# Fitting a minibinder to an edge strand of enoyl-CoA hydratase

The surface this binder covers consists of an exposed β-strand near the target's N-terminus, a helix running beside it, and a polar patch at the start of the next helix. The target is an enoyl-CoA hydratase from Agaricomycotina, possibly a single domain of it, and the binder is a 63-residue miniprotein.

Target sequence: MLCDILLCTSTATFSQPEITLGIIPGSGGTQRLTHLIGKARAMDMVLTGRRITGIQAAEWGLASRCVEEGKSVVEEAVKLGDTIAGFGRIAVQAGKEAVNGAMDLPLEQGLRLERRLFHQLFATQDQKEGMAAFSEKRKASWTDR

Starting binder: SRARTIATLERLLARYERGEPEQDGVIPLDEDDPNPVAVMPVAADPREGEAEVRALLARLRAA

Predicted structure:
């Protein structure tokens, strides 16, 4: 399962233990891990099966955050989700698409994607304002875009 | 808000009760979004997730 934001407790552990069984991770565990934490750290984990802590995972970029000791990781994840849900869905999805593009595309193509998404968001705002003003029989309040 | 948090936790609990916690440990932010932001909580013991959701719901409903 691929997630966009991972929160963990300091006591959580992460590992790729398959080497101890004479095999390697088969579900993308060598590839996604390396993209997130770099070759040196990934090689150490894959070839030894060692565990790392939630603190290390957050420091290394495998986890987005390690929650403060004593806090519920579920409660913090729901609070984070509520924060995101309070923003416009189109902007949130564009931001997610742009960040994901940086992992999958060469920089130049990623920048083209970012620019396209940015301009699409402003066109959408103007169209919504235009329809609202028309329906309310008032002057539209356009942004400078 | 507290009401939105309760609703989200109720949806998450329903996913646990369906017996697919590995696939749907992700917080269900928006049912209508075909590609929602996947926020995943990870603890030392993955079995503690359902119990923590129940405890948090009980606390929020009592307040």
């Amino acid at each position: 399962m691929l997630c966009d934001i991972l929160l963990c407790t300091s006591t959580a552990t992460f590992s790729q233990p398959e080497i101890t069984l004479g095999i390697i991770p088969g579900s993308g565990g060598t590839q996604r891990l390396t993209h997130l934490i770099g070759k040196a750290r990934a090689m150490d984990m894959v070839l030894t099966g060692r565990r790392i802590t939630g603190i290390q995972a957050a420091e290394w970029g495998l986890a987005s955050r390690c929650v403060e000791e004593g806090k519920s990781v579920v409660e913090e994840a729901v609070k984070l989700g509520d924060t995101i849900a309070g923003f416009g869905r189109i902007a949130v999805q564009a931001g997610k698409e742009a960040v994901n593009g940086a992992m999958d595309l060469p920089l130049e193509q990623g920048l083209r994607l970012e620019r396209r998404l940015f301009h699409q968001l402003f066109a959408t705002q103007d169209q919504k304002e235009g329809m609202a003003a028309f329906s309310e029989k008032r002057k539209a309040s356009w942004t400078d875009r | 808000s507290r009401a939105r948090t309760i609703a989200t936790l109720e949806r998450l609990l329903a996913r646990y009760e369906r017996g697919e916690p590995e696939q749907d440990g992700v917080i269900p932010l928006d049912e209508d979004d075909p590609n929602p932001v996947a926020v995943m909580p990870v603890a030392a013991d993955p079995r503690e997730g359902e119990a923590e959701v129940r405890a948090l719901l009980a606390r929020l409903r009592a307040a």

All structures and outcomes here come from computational predictions of the interface, not from binding measurements.

In the starting model, binder residues 38 to 42 form a strand that pairs with the target backbone from Asp4 to Thr9. The preceding binder loop runs past target Arg89, Gln93 and Lys96, while the binder's two helices meet the target between Ser72 and Asp82. Every mutation is in the binder, and each variant is built on and compared with the running best, initially the starting design.

## 1. Position 4 in the first helix

The mutation p.Arg4Met is expected to reduce affinity. Binder Arg4 only grazes target Asp82, yet with methionine there the complex cannot be modelled reliably. Losing a positive charge near that aspartate may matter, although so light a contact is thin evidence.

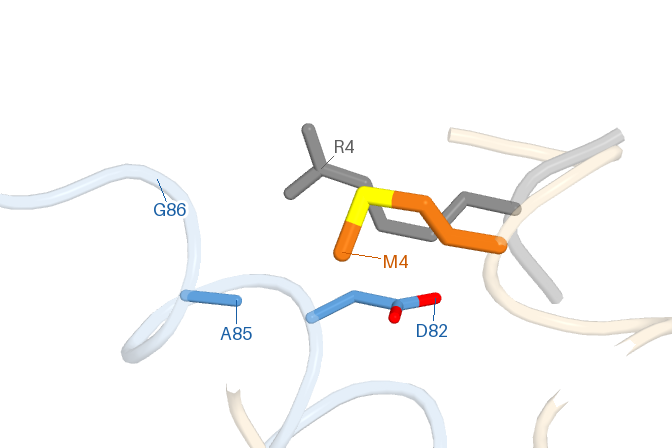
The p.Arg4Met variant laid onto the earlier pose near target Asp82, Ala85 and Gly86, with the old side chain gray, the new one orange and target residues blue. These views use one predicted model apiece and draw its polar contacts as dashes; the description keeps to bonds found in a majority of the models.

## 2. Loop positions 27 and 36

Combining p.Ile27Val + p.Pro36Ala gives a predicted loss. Binder Ile27 rests against target Ala77 and Val78, and the backbone of binder Pro36 hydrogen-bonds to target Lys96. The variant has no dependable binding pose. Valine offers less packing surface and alanine frees a backbone that proline restrains, so either could be responsible.

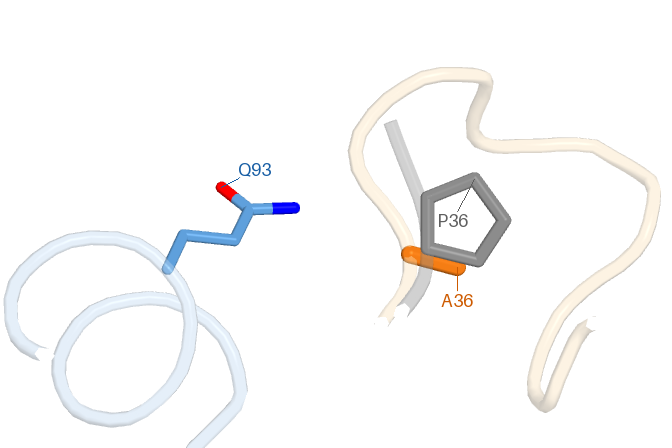
The p.Pro36Ala site with target Gln93.

## 3. Positions 39 and 53

With p.Val39Thr + p.Val53Asp, the design underperforms badly in silico. Binder Val39 packs from the strand onto target Ile5 and Ala77, while Val53, in the binder's second helix, brushes target Val74. No convincing complex emerges after the change. Both mutations put polar groups beside hydrophobic surface, probably costing them water without offering a partner in return.

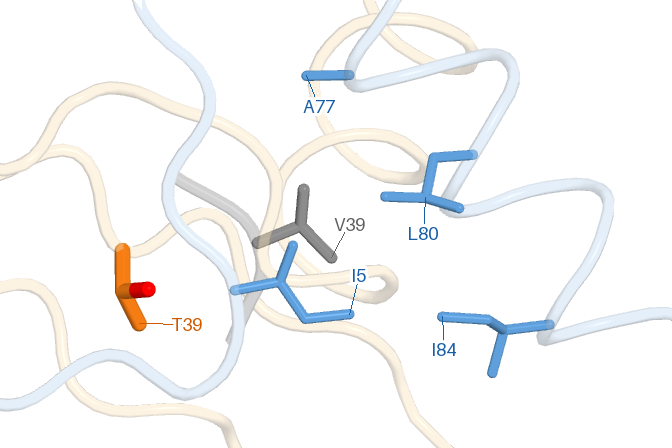
The p.Val39Thr mutation overlaid on the earlier pose, among target Ile5, Ala77, Leu80 and Ile84.

## 4. Loop positions 32 and 37

A predicted loss follows from p.Asp32Glu + p.Val37Ala. Beforehand, binder Asp32 hardly reaches target Arg89, whereas binder Val37 lies against target Asp4 and Ile84. Afterwards, the binder's placement is uncertain. Trimming the valine's packing surface is a plausible cause, but its effect is not separated from that of the longer acid.

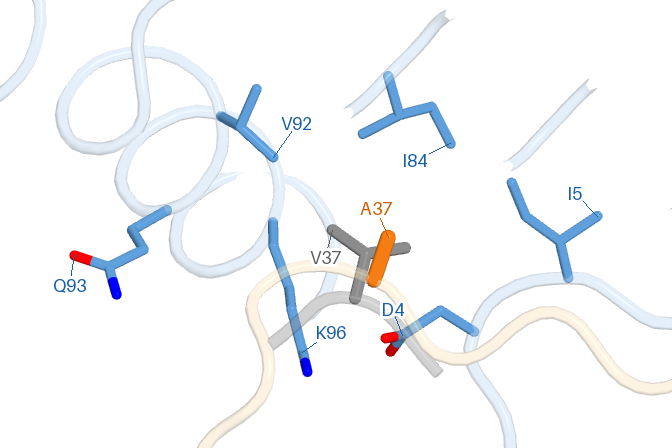
The p.Val37Ala site, with target residues including Asp4, Ile84 and Lys96.

## 5. Position 52 in the second helix

Predicted affinity is essentially unchanged by p.Glu52Gln. Like the glutamate, binder Gln52 hydrogen-bonds to target Ser72 and packs against Ser72 and Val74. It also bonds to the backbone of target Val73 and Val74, without evident benefit. The negative charge appears dispensable, and the starting design remains the running best.

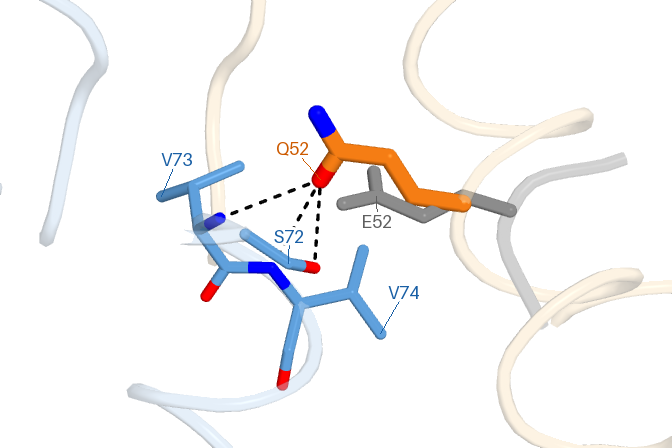
The p.Glu52Gln mutation beside target Ser72, Val73 and Val74.

## 6. Strand position 39

On its own, p.Val39Trp underperforms in silico. The valine fits against target Ile5 and Ala77, but the tryptophan variant cannot be placed with confidence. An indole ring is probably too bulky to sit between the target's strand and helix while the backbones stay paired.

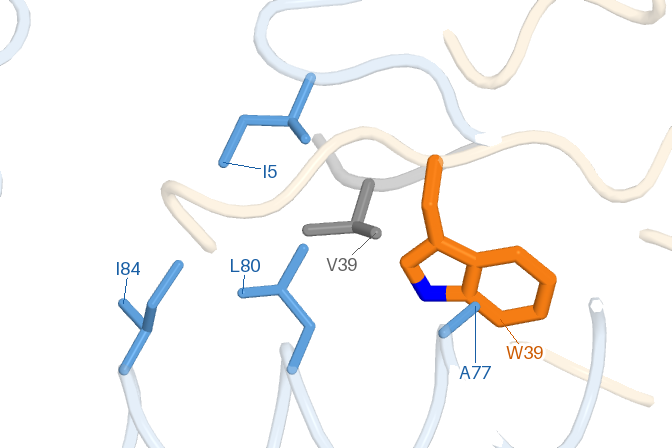
The p.Val39Trp mutation among target Ile5, Ala77, Leu80 and Ile84.

## 7. Loop positions 27 and 36

The pair p.Ile27Val + p.Pro36Asp is expected to reduce affinity. No trustworthy pose shows what becomes of the packing on target Ala77 and Val78 or the backbone bond to target Lys96. An acid near that lysine does not rescue the design. Since variant 2 shares both the shorter residue 27 and the loss of proline, the cause stays unresolved.

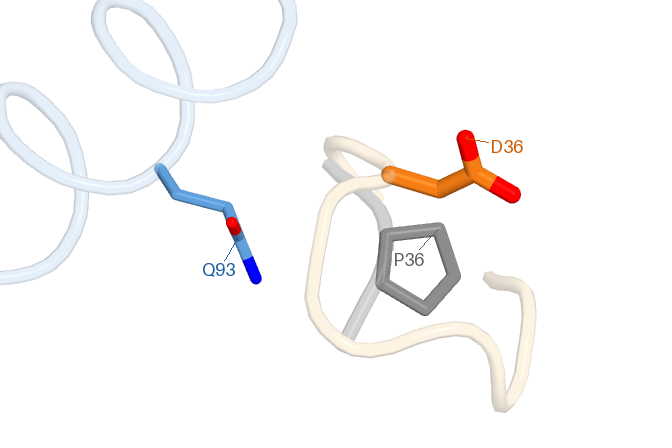
The p.Pro36Asp site with target Gln93.

## 8. Positions 25 and 39

Together, p.Gly25Met + p.Val39Ile give a predicted gain and become the running best. Binder Ile39 keeps the contacts with target Ile5 and Ala77 and extends to Leu7 and Leu80. Binder loop residue 25 has no consistent target contact before or after. Elsewhere, binder Glu52 gains a hydrogen bond to the backbone of target Val74, and binder Asn35 loses its backbone bond to target Gln93.

The likeliest reading is that one extra carbon fills a hydrophobic recess that tryptophan would overfill. An indirect contribution from Met25 remains possible.

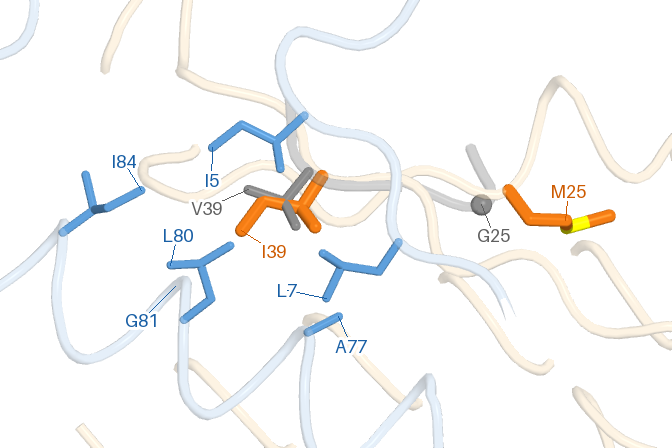
The p.Gly25Met + p.Val39Ile mutations, with target residues including Ile5, Leu7, Ala77 and Leu80.

## 9. Loop position 29

The mutation p.Leu29Val is expected to enhance affinity substantially, and it is carried forward. Binder Leu29 lies on target Gly81 and Ile84, while valine sits against Ile84 and Ala85. Binder Arg4 gains a salt bridge to target Asp82, and binder Asn35 recovers its bond to target Gln93, although target Val74 loses its hydrogen bond with binder Glu52 and its packing with Val53.

Glycine and alanine make this face of the target helix shallow. A shorter, β-branched side chain may let the surrounding binder settle onto it more comfortably.

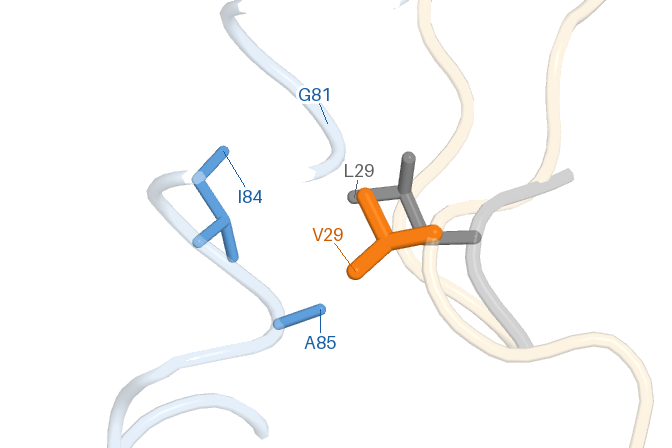
The p.Leu29Val mutation against target Gly81, Ile84 and Ala85.

## 10. Positions 1 and 37

A large predicted loss comes with p.Ser1Gly + p.Val37Asp. Binder residue 1 only skims target Asp82 in either form. Binder Val37 packs against target Lys96 in the running best, and aspartate turns that contact into a salt bridge, but it also sits close to target Asp4. Repulsion between the acids may outweigh the new ion pair. Binder Thr8 also loses its packing on target Val78, and binder Asn35 its bond to target Gln93.

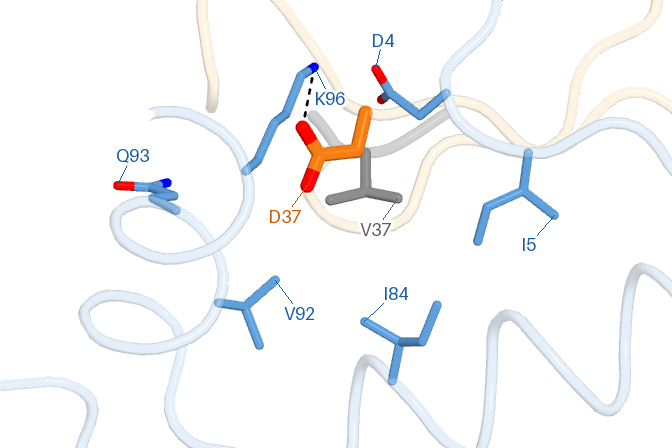
The p.Val37Asp site, with target residues including Asp4, Gln93 and Lys96.

## 11. Strand position 42

The single mutation p.Val42Glu underperforms severely in silico. Binder Val42 packs against target Leu6 and Phe14 while its backbone pairs with target Leu7 and Thr9. With glutamate, no reliable complex is found. A charge on this hydrophobic patch probably disrupts the packing and may take the strand pairing with it.

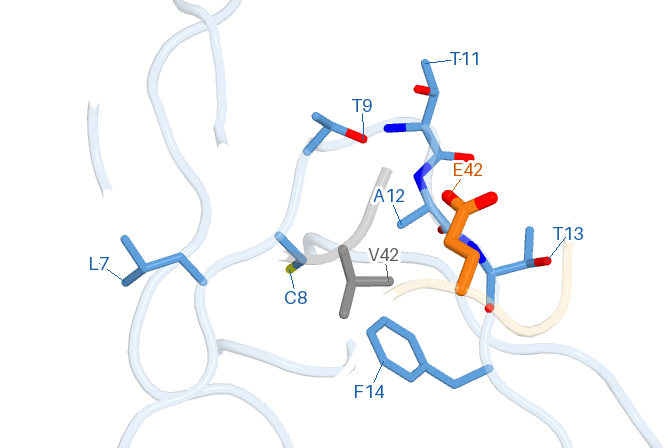
The p.Val42Glu variant laid onto the earlier pose, near target Leu7, Cys8, Thr9 and Phe14.

## 12. Positions 4 and 12 in the first helix

Introducing p.Arg4Asp + p.Leu12Ile is expected to reduce affinity sharply. Binder Arg4 had a salt bridge with target Asp82 and binder Leu12 a glancing contact with target Val74, but neither replacement holds a steady contact. Binder Thr8 and Ile27 also stop packing on target Val78, and binder Leu56 on target Val74. New packing of binder Ala38 and Met40 on target Cys3 and Leu2, respectively, does not compensate. Charge reversal near Asp82 is a reasonable suspect, consistent with variant 1, though Ile12 may contribute.

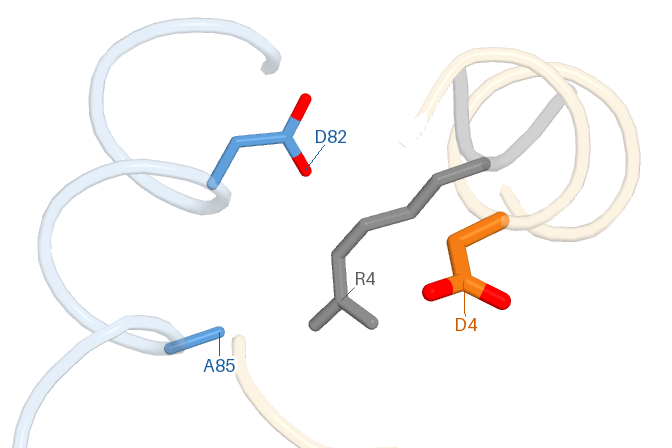
The p.Arg4Asp site with target Asp82 and Ala85.

## 13. Position 43, just past the strand

The p.Ala43Val variant outperforms in silico and becomes the running best. Both side chains make only marginal contact with target Thr9, Ala12 and Val73, so local packing does not explain the result. Elsewhere, binder Glu52 gains bonds to the backbone of target Val73 and Val74, and binder Val53 packs on Val74 again. The binder's first helix gives up some contact with target Val78 and Asp82. This may reflect a small shift toward the second helix.

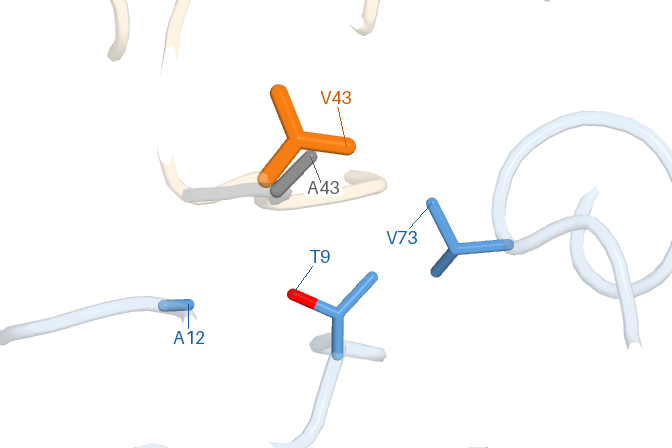
The p.Ala43Val mutation near target Thr9, Ala12 and Val73.

## 14. Position 53 in the second helix

For p.Val53Gly, the result is a large predicted loss. Valine's packing on target Val74 dwindles to a faint touch, binder Glu52 loses its bonds to the target backbone, and binder Val37 stops packing on target Asp4. Contacts regained by binder Thr5, Ile27 and Asn35 do not make up for it. Glycine removes hydrophobic surface and probably destabilizes the helix too.

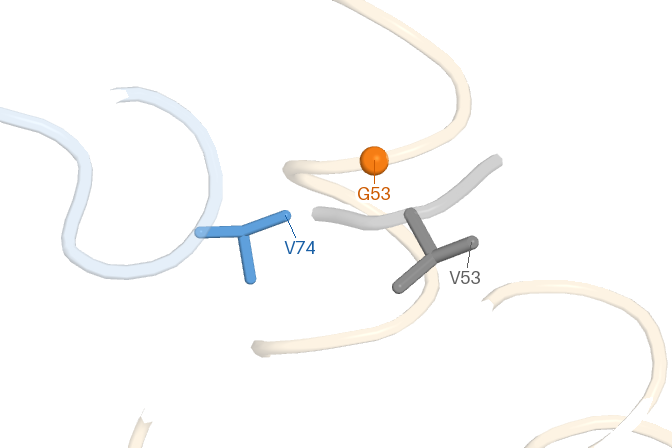
The p.Val53Gly site facing target Val74.

## 15. Position 52 in the second helix

The mutation p.Glu52Ser is about neutral in silico and is not carried forward. Serine still packs against target Val74 but lacks glutamate's hydrogen bonds to target Ser72 and the backbone of Val73 and Val74. Those bonds seem to add little net benefit, perhaps because water can satisfy the same groups.

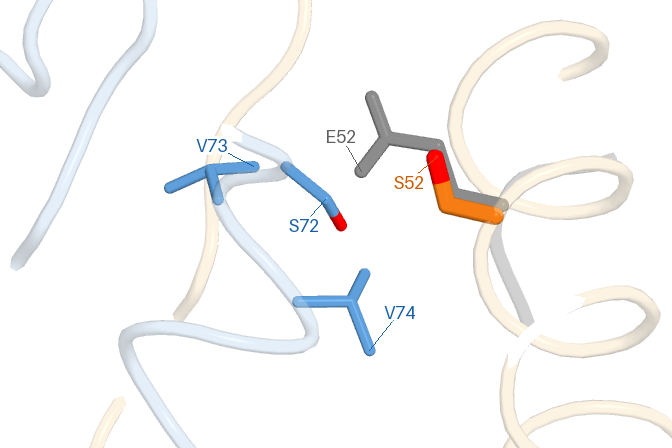
The p.Glu52Ser mutation beside target Ser72, Val73 and Val74.

## 16. Loop positions 33 and 37

The combination p.Asp33Glu + p.Val37Arg underperforms by a wide margin in silico. Binder Asp33 hydrogen-bonds to target Gln93, whereas glutamate only brushes Gln93 and Arg89. Binder Val37 packs on target Asp4, whereas arginine scarcely meets Asp4 or Lys96 and forms no salt bridge. The backbone bonds from binder Asn35 and Pro36 to target Gln93 and Lys96 also disappear, suggesting that one or both longer side chains displace the loop.

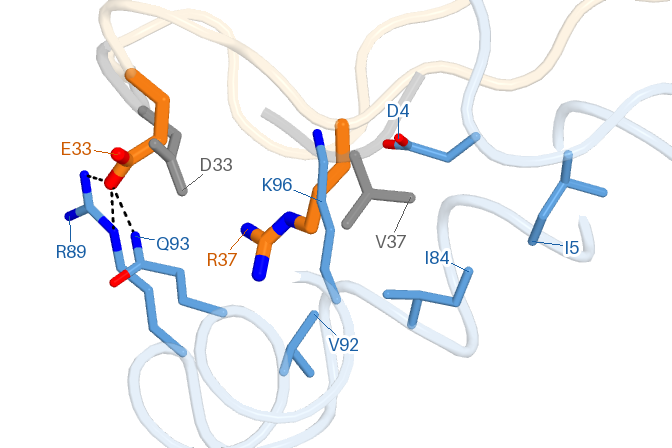
The p.Asp33Glu + p.Val37Arg mutations, with target residues including Asp4, Arg89, Gln93 and Lys96.

## 17. Positions 40 and 52

The pair p.Met40Gln + p.Glu52Gln is expected to enhance affinity, and both mutations are kept. Binder Gln40 retains the backbone pairing with target Ile5 and Leu7 and the packing on Cys3, but no longer packs on target Leu6. Binder Gln52 makes the same contacts as the glutamate. Nothing in these contacts explains the gain. The neutral result of variant 5 points toward Gln40, but that comparison uses a different background.

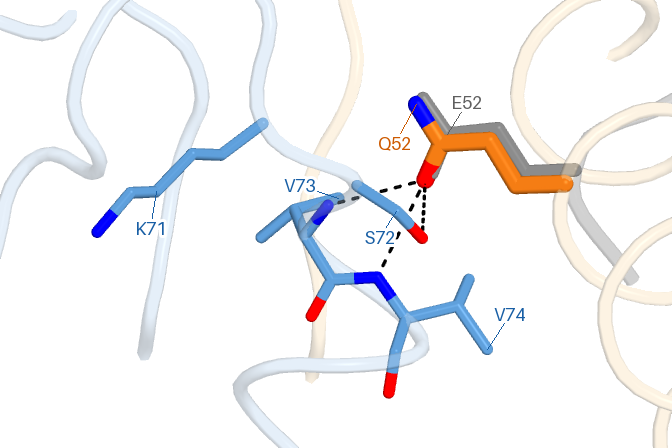
The p.Glu52Gln site with target Lys71, Ser72, Val73 and Val74.

## The overall best and what this target favors

Variant 17 is the overall best, carrying p.Gly25Met + p.Leu29Val + p.Val39Ile + p.Met40Gln + p.Ala43Val + p.Glu52Gln. It shows a large predicted gain over the start, and its interface is modelled with confidence.

Final binder: SRARTIATLERLLARYERGEPEQDMVIPVDEDDPNPVAIQPVVADPREGEAQVRALLARLRAA

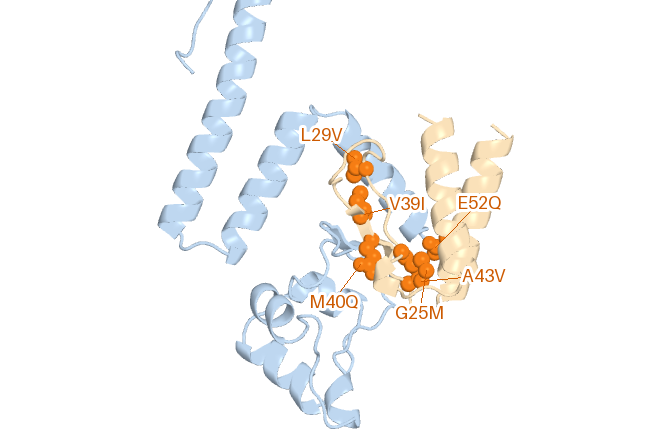
The whole final complex, with the target pale blue, the binder pale orange and side chains that differ from the start as orange spheres.

The predictions favor a binder strand, residues 38 to 42, that pairs with the target's edge and carries medium-sized hydrophobic anchors. Isoleucine at binder position 39 appears to suit the recess formed by target Ile5, Leu7, Ala77 and Leu80, while valine at 42 covers target Leu6, Cys8 and Phe14. Valine is also preferred over leucine at binder position 29, against the shallow helix face, over glycine at 53, against target Val74, and over alanine at 43, for less clear reasons.

In the binder loop, the favored design keeps Ile27, Asp33, Pro36 and Val37, although these are only ever changed in paired mutations. A compact, uncharged residue seems sensible at 37, which lies near both target Asp4 and Lys96. Arginine is favored at binder position 4, near target Asp82, while position 52 tolerates glutamate, glutamine or serine. The salt bridges from binder Asp30 to target Arg89 and from binder Arg59 to target Glu75 appear in both the starting and final models, but their value is untested.

The predictions argue most directly against a very bulky ring at binder position 39, an acid at 42 and glycine at 53. With less certainty, they also disfavor either charge at 37, an acid at 4, and polar side chains at 39 or 53.